# An antibody Fv against the acidic helical face of an acyl carrier protein

The target was an acyl carrier protein from Actinomycetes, a member of the small helical family that ferries growing acyl chains during fatty acid and polyketide synthesis. The sequence used may be one domain of a longer protein.

Target sequence: MAYSEKEILDGLAEIIDEIAGVPAAEVTPEKSFVDDLDIDSLSMVEIAVAAQDKFGVEIPDDQLKDLKTVQDVINYIQK

The binder was an antibody Fv, with a heavy-chain variable domain (VH) and a light-chain variable domain (VL). Residues are numbered sequentially along each chain as shown.

Starting Fv: VH: QVQLVQSGSELKKPGASVKVSCKASGYTFTRYPMHWVRQAPGQGLEWMGWINADTGEPTYADDFKGRFVFSLDTSVSTAYLQISSLKAEDTAVYYCAREGIFYDALKYWGQGTLVTVSS VL: DIVMTQSPLSLPVTPGEPASISCKSSQSLLKSDSGKNQLAWYLQKPGQSPQLLIYWGSKRLSGVPDRFSGSGSGTDFTLKISRVEAEDVGVYYCKQNYGLPAFGQGTKLEIK

Computed backbone of the complex, before any changes:
């Protein structure tokens, strides 16, 4: 089932809050995982695994490092 | 942020009906089932069942097959619990609850709705 | 049906002391396909809705103090509080999600 941008954003916000403790309201598309949300590399791996399971996508490690912002992940999931 | 806001308390006579609402916000309502949990005064939590928010198909625990009906209005992201032919033993707080995003445990809870049935 | 048995049902504790609550199921709660125990722990503080503490038997929910820990697998599960604080009073429930969900009877933790 295809996901809208809003559904992906809402799901990512919930995942990031659960795994990294960043309040879901702070997770907006323009935010950088490292610079804005202060998410470390171990948390980012866990977030990617949860996102893969939730949205039915694969995010290989070599592509994960190129996804800098929340919008980058949204775009990746929708491709 | 996920929120579940329930309707206010109800005082009813035996034989009446009640409809408790649970308005969801902060997520896509149809993507997650809604659970209902009962707690009679001074008693523990009882899982009543859940409703698939996409299909509208309910599943009831055995003790709640009959007078208890789950329903939805997806246009307003609201789940309902209807109890018909109310009995005194239906006096309880009724909670709606939603699972976490990647696990089945109930992370989000409504504030509860007290239904009092007395003659 | 999966029977969930909690013990003790009442647990008076001196502040600063540890507490331990047992939950046993009549069958294994370990889902072989995921490797996850379908067991969660909840706290209901006086006058409040239940709140999730631990899922998958041992995974602490974000924001839950690390003095709470869950352990066990299969049929035997334990919730431990390393040093009980006044805010920890309430009723603790385990709940299985392996089959049709069911709660344990609850354990009332209170300060003595």
């Amino acid at each position: 089932m295809a996901y809208s941008e809003k559904e992906i954003l809402d799901g990512l916000a919930e995942i990031i809050d659960e795994i990294a403790g960043v309040p879901a309201a702070e997770v907006t598309p323009e935010k950088s995982f490292v610079d804005d949300l202060d998410i470390d590399s171990l948390s980012m791996v866990e977030i990617a695994v949860a996102a893969q399971d939730k949205f039915g996508v694969e995010i290989p490690d070599d592509q994960l490092k190129d996804l800098k912002t929340v919008q980058d992940v949204i775009n990746y999931i929708q491709k | 942020q996920v929120q579940l806001v329930q309707s206010g308390s109800e005082l009813k006579k035996p034989g009446a009906s009640v409809k408790v609402s649970c308005k969801a916000s902060g997520y896509t309502f149809t993507r997650y089932p809604m659970h209902w949990v009962r707690q009679a005064p001074g008693q523990g939590l009882e899982w009543m069942g859940w409703i698939n928010a996409d299909t509208g198909e309910p599943t009831y625990a055995d003790d709640f097959k009959g007078r208890f009906v789950f329903s939805l209005d997806t246009s307003v992201s609201t789940a309902y619990l209807q109890i018909s032919s109310l009995k005194a033993e239906d006096t309880a707080v009724y909670y709606c609850a939603r699972e976490g995003i990647f696990y089945d445990a109930l992370k989000y809870w409504g504030q509860g709705t007290l239904v009092t049935v007395s003659s | 049906d999966i029977v969930m048995t909690q013990s003790p049902l009442s647990l008076p504790v001196t502040p600063g002391e540890p507490a331990s609550i047992s939950c046993k199921s009549s069958q294994s709660l370990l889902k072989s396909d995921s490797g996850k125990n379908q067991l969660a722990w909840y706290l209901q503080k006086p006058g409040q809705s239940p709140q999730l503490l631990i899922y998958w038997g041992s995974k602490r929910l974000s924001g839950v103090p690390d003095r709470f820990s869950g352990s066990g697998s299969g049929t035997d599960f334990t919730l431990k509080i390393s040093r009980v604080e006044a805010e920890d009073v309430g009723v603790y429930y385990c709940k299985q999600n392996y089959g049709l969900p069911a709660f344990g009877q609850g354990t009332k933790l209170e300060i003595k």

The site posed a mixed chemical problem. Its helices presented a run of acids, E7, D10, E14, D17 and E18, which called for positive charge and hydrogen bonding. Between and beside them lay small or greasy residues, G11, I15, I19 and A50, which called for close nonpolar packing, and a lone base, K54. A binder therefore had to satisfy charge and exclude water within a small area.

Every structure and every binding outcome described here was computed, and nothing was measured. Each variant was compared with the parent, meaning the best design at that point.

## The CDR-H3 loop over the central helix

The first variant carried VH Y103W. In the parent, Y103 sat in CDR-H3, where it hydrogen-bonded to target E18 and packed against it. With Y103W on board, the binder's engagement with the target was predicted to be impaired, and the parent was kept. No reliable pose was obtained, so the contacts of W103 could not be read. The larger indole may have been hard to fit beside E18, but this is only an inference.

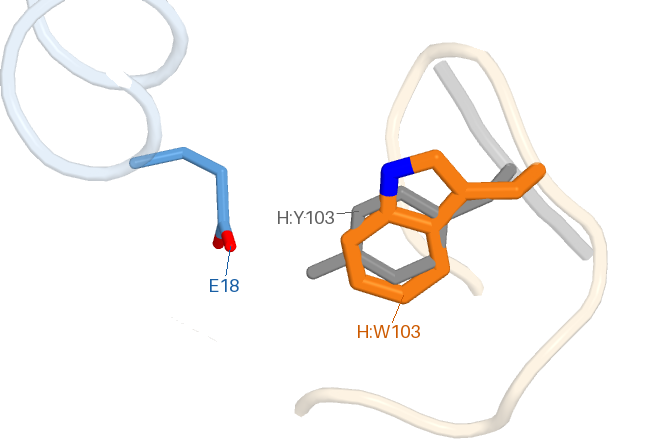
VH Y103W beside target E18, laid onto the parent's pose, with the old side chain in gray, the new one in orange and the target in blue. Dashes in these pictures mark polar contacts in a single prediction; the text counts only contacts that most of the models share.

The next variant was VH I101Y. I101, also in CDR-H3, packed on target G11, E14, I15 and K54, and its backbone hydrogen-bonded to E14. For I101Y, predicted binding to the target was much lower, and the parent stayed in place. The pose was again too uncertain to interpret. Tyrosine is bulkier and more polar than isoleucine, and may have suited this crowded, partly greasy position poorly.

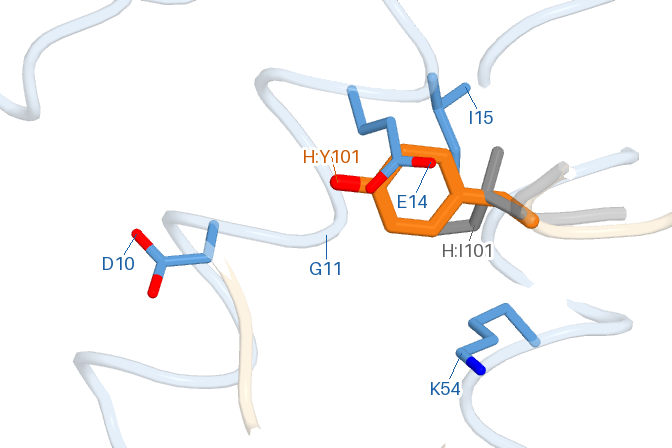
VH I101Y among target D10, G11, E14, I15 and K54, laid onto the parent's pose.

VH F102L followed. F102 packed on target I15, E18, I19 and A50. When it came to F102L, predicted binding got better, and the substitution was carried forward into a new parent. L102 kept its packing on E18, I19 and A50, lost that on I15, and made a backbone hydrogen bond to E18. Around it, VH Q1 now packed on A25, V2 packed on E14 and T28 hydrogen-bonded to E7. In exchange, the R31 bond to the backbone of A2, the Y103 bond to E18 and VL L61's packing on E18 disappeared. Leucine is smaller than phenylalanine but still nonpolar, which probably let it keep most of the greasy contact.

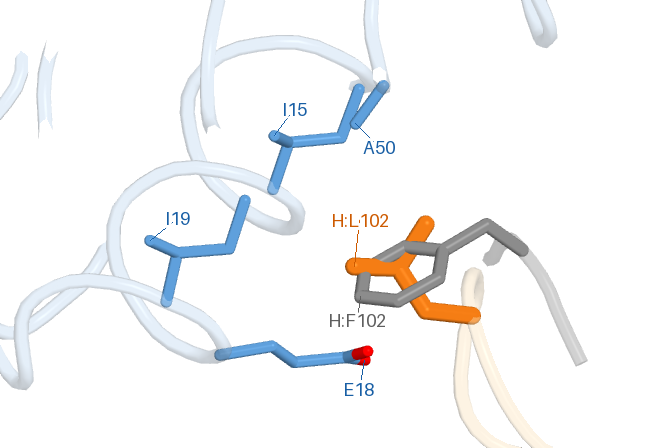
VH F102L against target I15, E18, I19 and A50.

VH I101V returned to the neighboring position. In the new parent, I101 packed on target G11, E14, I15, E18 and K54, and its backbone hydrogen-bonded to E18. The I101V variant's affinity for the target was estimated to be far lower than that of the parent, which was retained. No dependable pose emerged. Valine is only slightly smaller and equally nonpolar, so simple chemistry does not account for so large a loss.

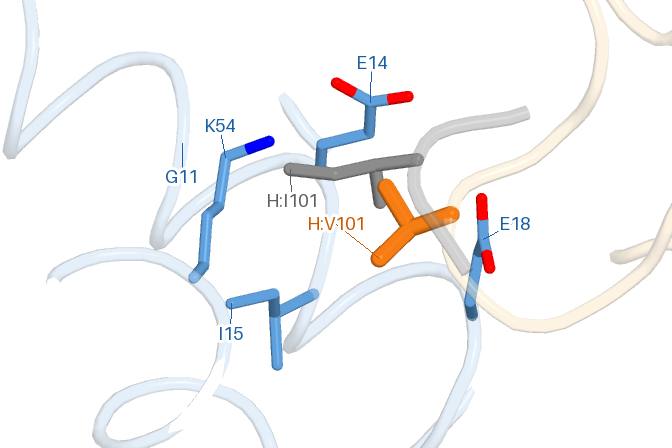
VH I101V near target G11, E14, I15, E18 and K54.

## CDR-H1 and the light-chain framework edge

VH G26N placed a polar side chain in CDR-H1, where G26 had come only marginally close to target D10. Within the binder, the G26N change was predicted to decrease affinity for the target, so the parent remained. N26 made no more than slight contact with K6 and D10. These contacts do not explain the decline.

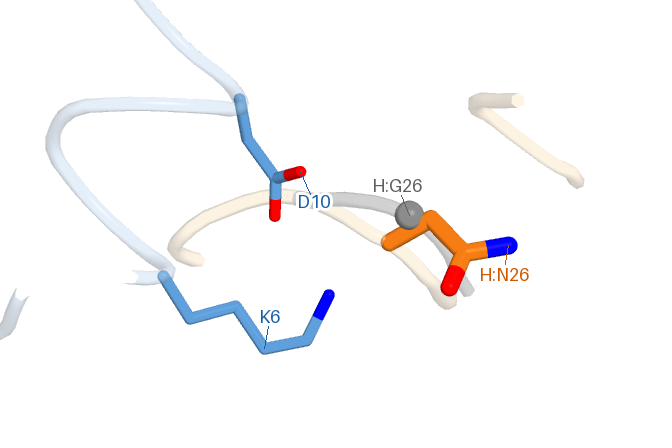
VH G26N near target K6 and D10.

VL Y55K concerned a framework residue whose only interaction was a glancing one with target E18. The Y55K substitution was predicted to reduce affinity for the target severely, and it was not carried forward. The pose could not be trusted. A lysine near a glutamate might have been expected to help, so whatever charge attraction was available evidently did not compensate for replacing the tyrosine.

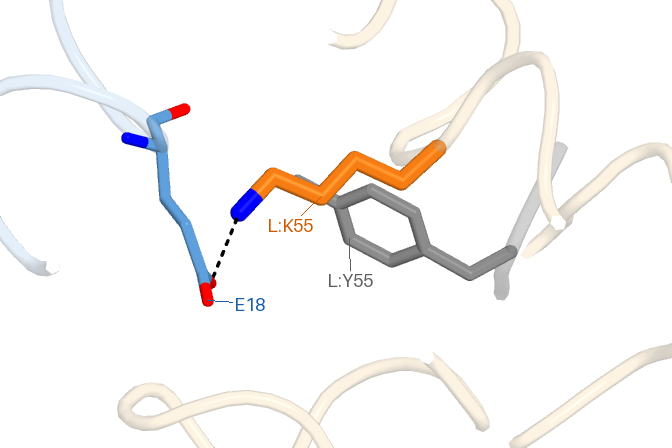
VL Y55K near target E18.

VH R31I was tested in CDR-H1. R31 formed a salt bridge with target E7, and it both hydrogen-bonded to and packed on Y3. If the binder took on R31I, its engagement with the target was likely to be badly impaired, according to the prediction, and the parent was kept. I31 had no lasting contact with the target. Contacts were also lost from Q1 to A25, from V2 to E14 and from T28 to E7. Isoleucine carries no charge and cannot form a side-chain hydrogen bond, so it could not replace what arginine had offered the acid; this probably contributed to the loss.

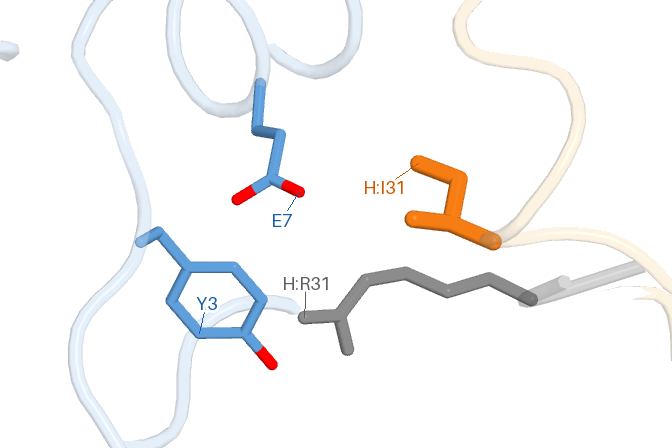
VH R31I facing target Y3 and E7.

## The CDR-H3 tip and its flanks

VH G100S changed a glycine in CDR-H3 that lay at the margin of contact with target E18. For G100S, predicted binding was far lower than for the parent, which was retained. No pose was firm enough to show what S100 touched. Serine adds a side chain where glycine has none, and the loop may have had little room for it.

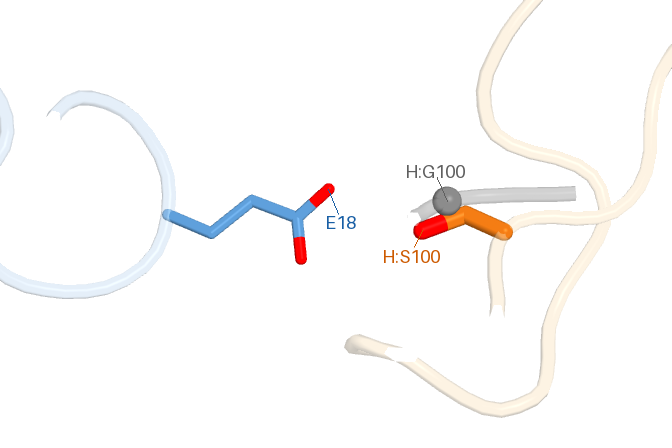
VH G100S near target E18, laid onto the parent's pose.

VH Y103F revisited the aromatic position at the loop tip. Since F102L had been adopted, Y103 had packed on target E18 without hydrogen-bonding to it. When Y103F was introduced, predicted binding became far better, and the substitution was carried forward. F103 kept the packing on E18, and VH K107 now packed there as well. Phenylalanine retains the ring but drops the hydroxyl, which had no target partner in this parent; shedding that unpaired polar group may have helped.

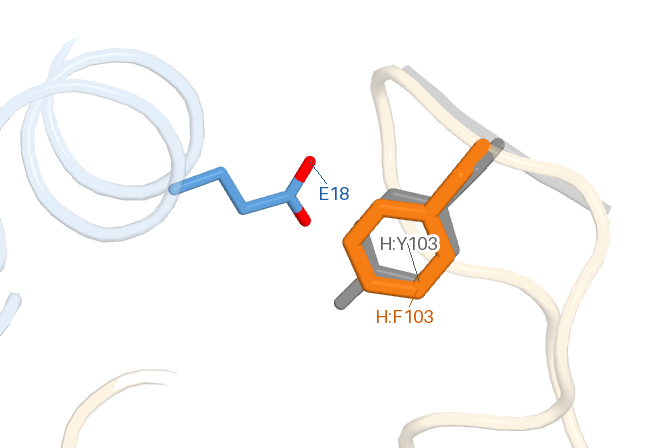
VH Y103F against target E18.

VL Y55R tested the framework edge again. Y55 still made only slight contact with target E18. The Y55R variant's affinity was estimated to be far below that of the parent, which stayed unchanged. The new side chain's position could not be established with confidence. As with lysine, placing a positive charge near E18 did not bring a predicted gain, and the contacts give no clear reason.

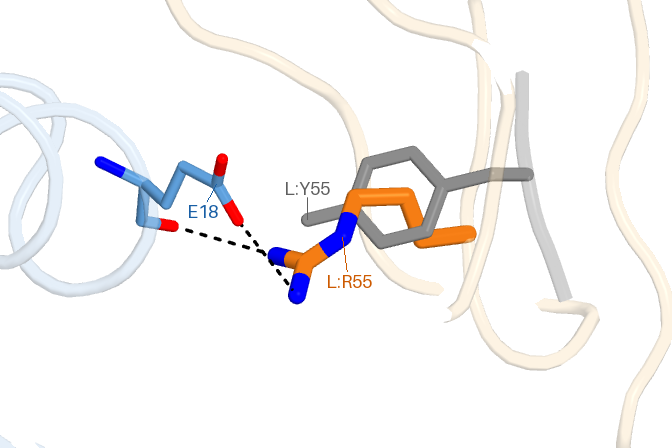
VL Y55R near target E18.

VH K107Y altered the base of CDR-H3. K107 formed salt bridges with target D17 and E18 and packed on E18. Within the binder, the K107Y change was predicted to decrease affinity for the target greatly, and the parent was kept. Y107 hydrogen-bonded to D17 and still packed on E18, but both salt bridges were gone. Elsewhere, VH Q1 gained packing on A24 and VL S62 exchanged its bond to D17 for one to the backbone of G21, while R31 lost its hydrogen bond to Y3 and L102 its packing on A50. A neutral tyrosine could not match lysine's charge between two acids, which is the likeliest reason.

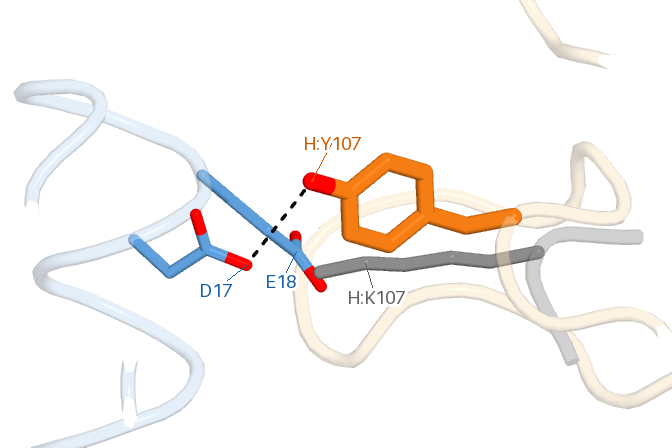
VH K107Y facing target D17 and E18.

## CDR-H1, the I101 pocket and CDR-L3

VH T28N changed a CDR-H1 residue that only grazed target E7 in the current parent. The T28N substitution was predicted to reduce affinity for the target, and the parent was retained. Yet N28 both hydrogen-bonded to E7 and packed on it, and R31 gained a salt bridge with E7 while losing its hydrogen bond to Y3. The local contacts looked richer, so they do not explain the poorer result.

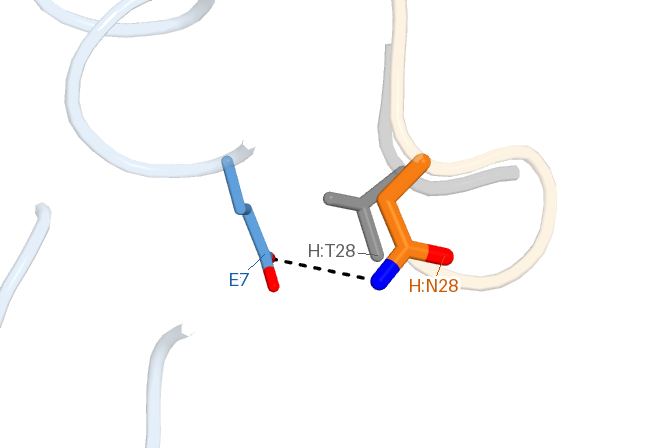
VH T28N at target E7.

VH I101S put a small polar residue where I101 packed on target G11, E14, I15, E18 and K54, with backbone hydrogen bonds to E18 and K54. If the binder took on I101S, its engagement with the target was predicted to be about preserved. Offering no clear gain, the substitution was not carried forward. S101 packed only on E14, but it kept both backbone bonds and added a side-chain bond to K54. VH Y32 also gained a bond to K54, and L102 gained packing on I15. These polar contacts may have offset the lost greasy surface.

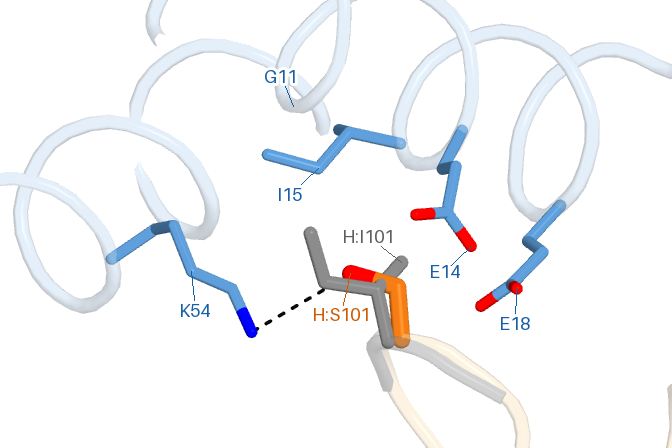
VH I101S among target G11, E14, I15, E18 and K54.

VL G99Y was placed in CDR-L3, where G99 had no lasting contact with the target. For G99Y, predicted binding was about steady, and the parent was kept. Y99 found no lasting contact either, which fits a position that lies outside the working interface.

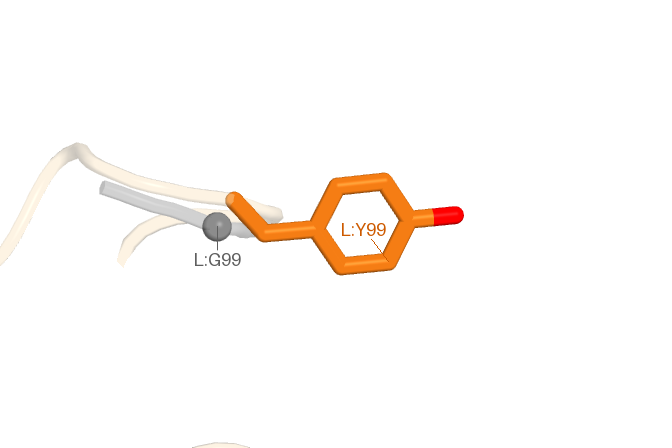
VL G99Y, with no target residue close enough to be drawn.

VH Y32S replaced a CDR-H1 tyrosine that only skimmed target E14. When it came to Y32S, predicted binding got better, and the variant became the parent. S32 had no lasting contact of its own, and the packing of Q1 on A25 and both R31 contacts with Y3 were lost. Nothing in these contacts accounts for the gain.

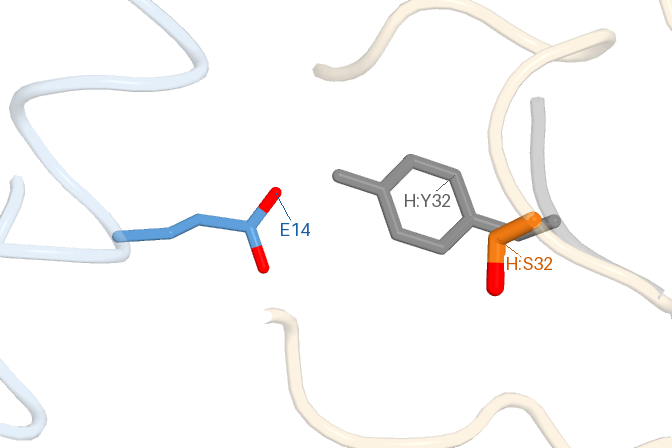
VH Y32S near target E14.

VH I101W tried a large aromatic at I101, which packed on target G11, E14, I15, E18 and K54 and made backbone hydrogen bonds to E18 and K54. The I101W variant's affinity for the target was estimated to be far lower than that of the parent, which was retained. W101 kept both backbone bonds and all the packing except that on E18. R31 regained its hydrogen bond and packing on Y3, while K107 stopped packing on E18. So much contact survived that the scale of the loss remains unexplained, although indole's bulk may have played a part.

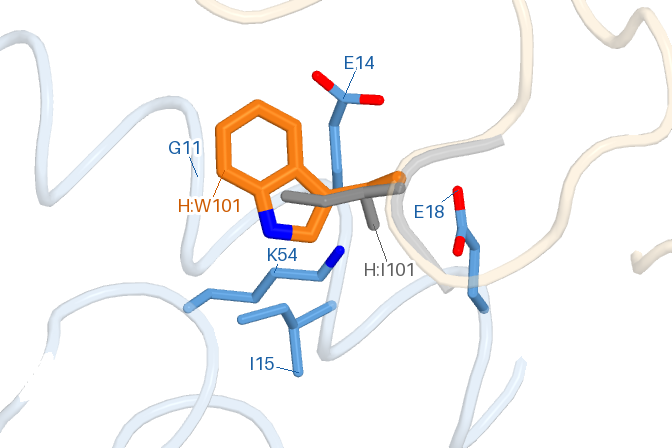
VH I101W among target G11, E14, I15, E18 and K54.

## The assembled complex

The best design overall combined VH F102L, Y103F and Y32S, and its predicted binding was far better than that of the starting Fv.

Final Fv: VH: QVQLVQSGSELKKPGASVKVSCKASGYTFTRSPMHWVRQAPGQGLEWMGWINADTGEPTYADDFKGRFVFSLDTSVSTAYLQISSLKAEDTAVYYCAREGILFDALKYWGQGTLVTVSS VL: DIVMTQSPLSLPVTPGEPASISCKSSQSLLKSDSGKNQLAWYLQKPGQSPQLLIYWGSKRLSGVPDRFSGSGSGTDFTLKISRVEAEDVGVYYCKQNYGLPAFGQGTKLEIK

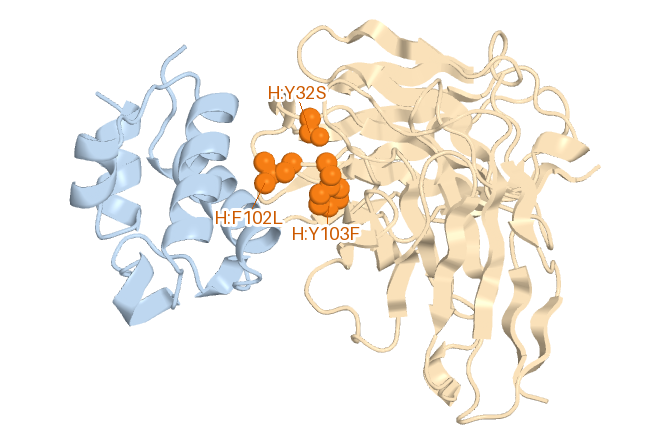
The whole final complex, with the target in pale blue, the binder in pale orange and the side chains that differ from the start as orange spheres.

## What this target wants from a binder

The predictions favored a VH-dominated interface centered on CDR-H3. At its core, I101 packed on G11, E14, I15, E18 and K54. Serine was tolerated there, whereas valine, tyrosine and tryptophan were all strongly disfavored, so neither greasiness nor size alone sets the rule, and isoleucine is the safest choice. Beside it, leucine at 102 was favored over phenylalanine for the surface formed by I15, E18, I19 and A50. At 103, a phenylalanine ring against E18 was favored over tyrosine once L102 was in place, while tryptophan had fared worse than tyrosine in the starting design.

The acids favored positive charge in specific places. K107 paired with D17 and E18, and tyrosine there cost much predicted binding. R31 also appeared important, although its partners shifted from E7 and Y3 to the backbone of K54 and F55 in the final model. R98 paired with E14 and Y108 hydrogen-bonded to it; neither was varied, so keeping both is prudent rather than proven.

Positive charge was not useful everywhere, since both lysine and arginine at VL 55 were strongly disfavored near E18. The predictions also advised against side chains at VH G26 and G100, as far as asparagine and serine represent them, and against asparagine at VH 28 despite its added contacts with E7. Serine at VH 32 was favored for reasons the contacts do not reveal, and VL 99 seemed to matter little.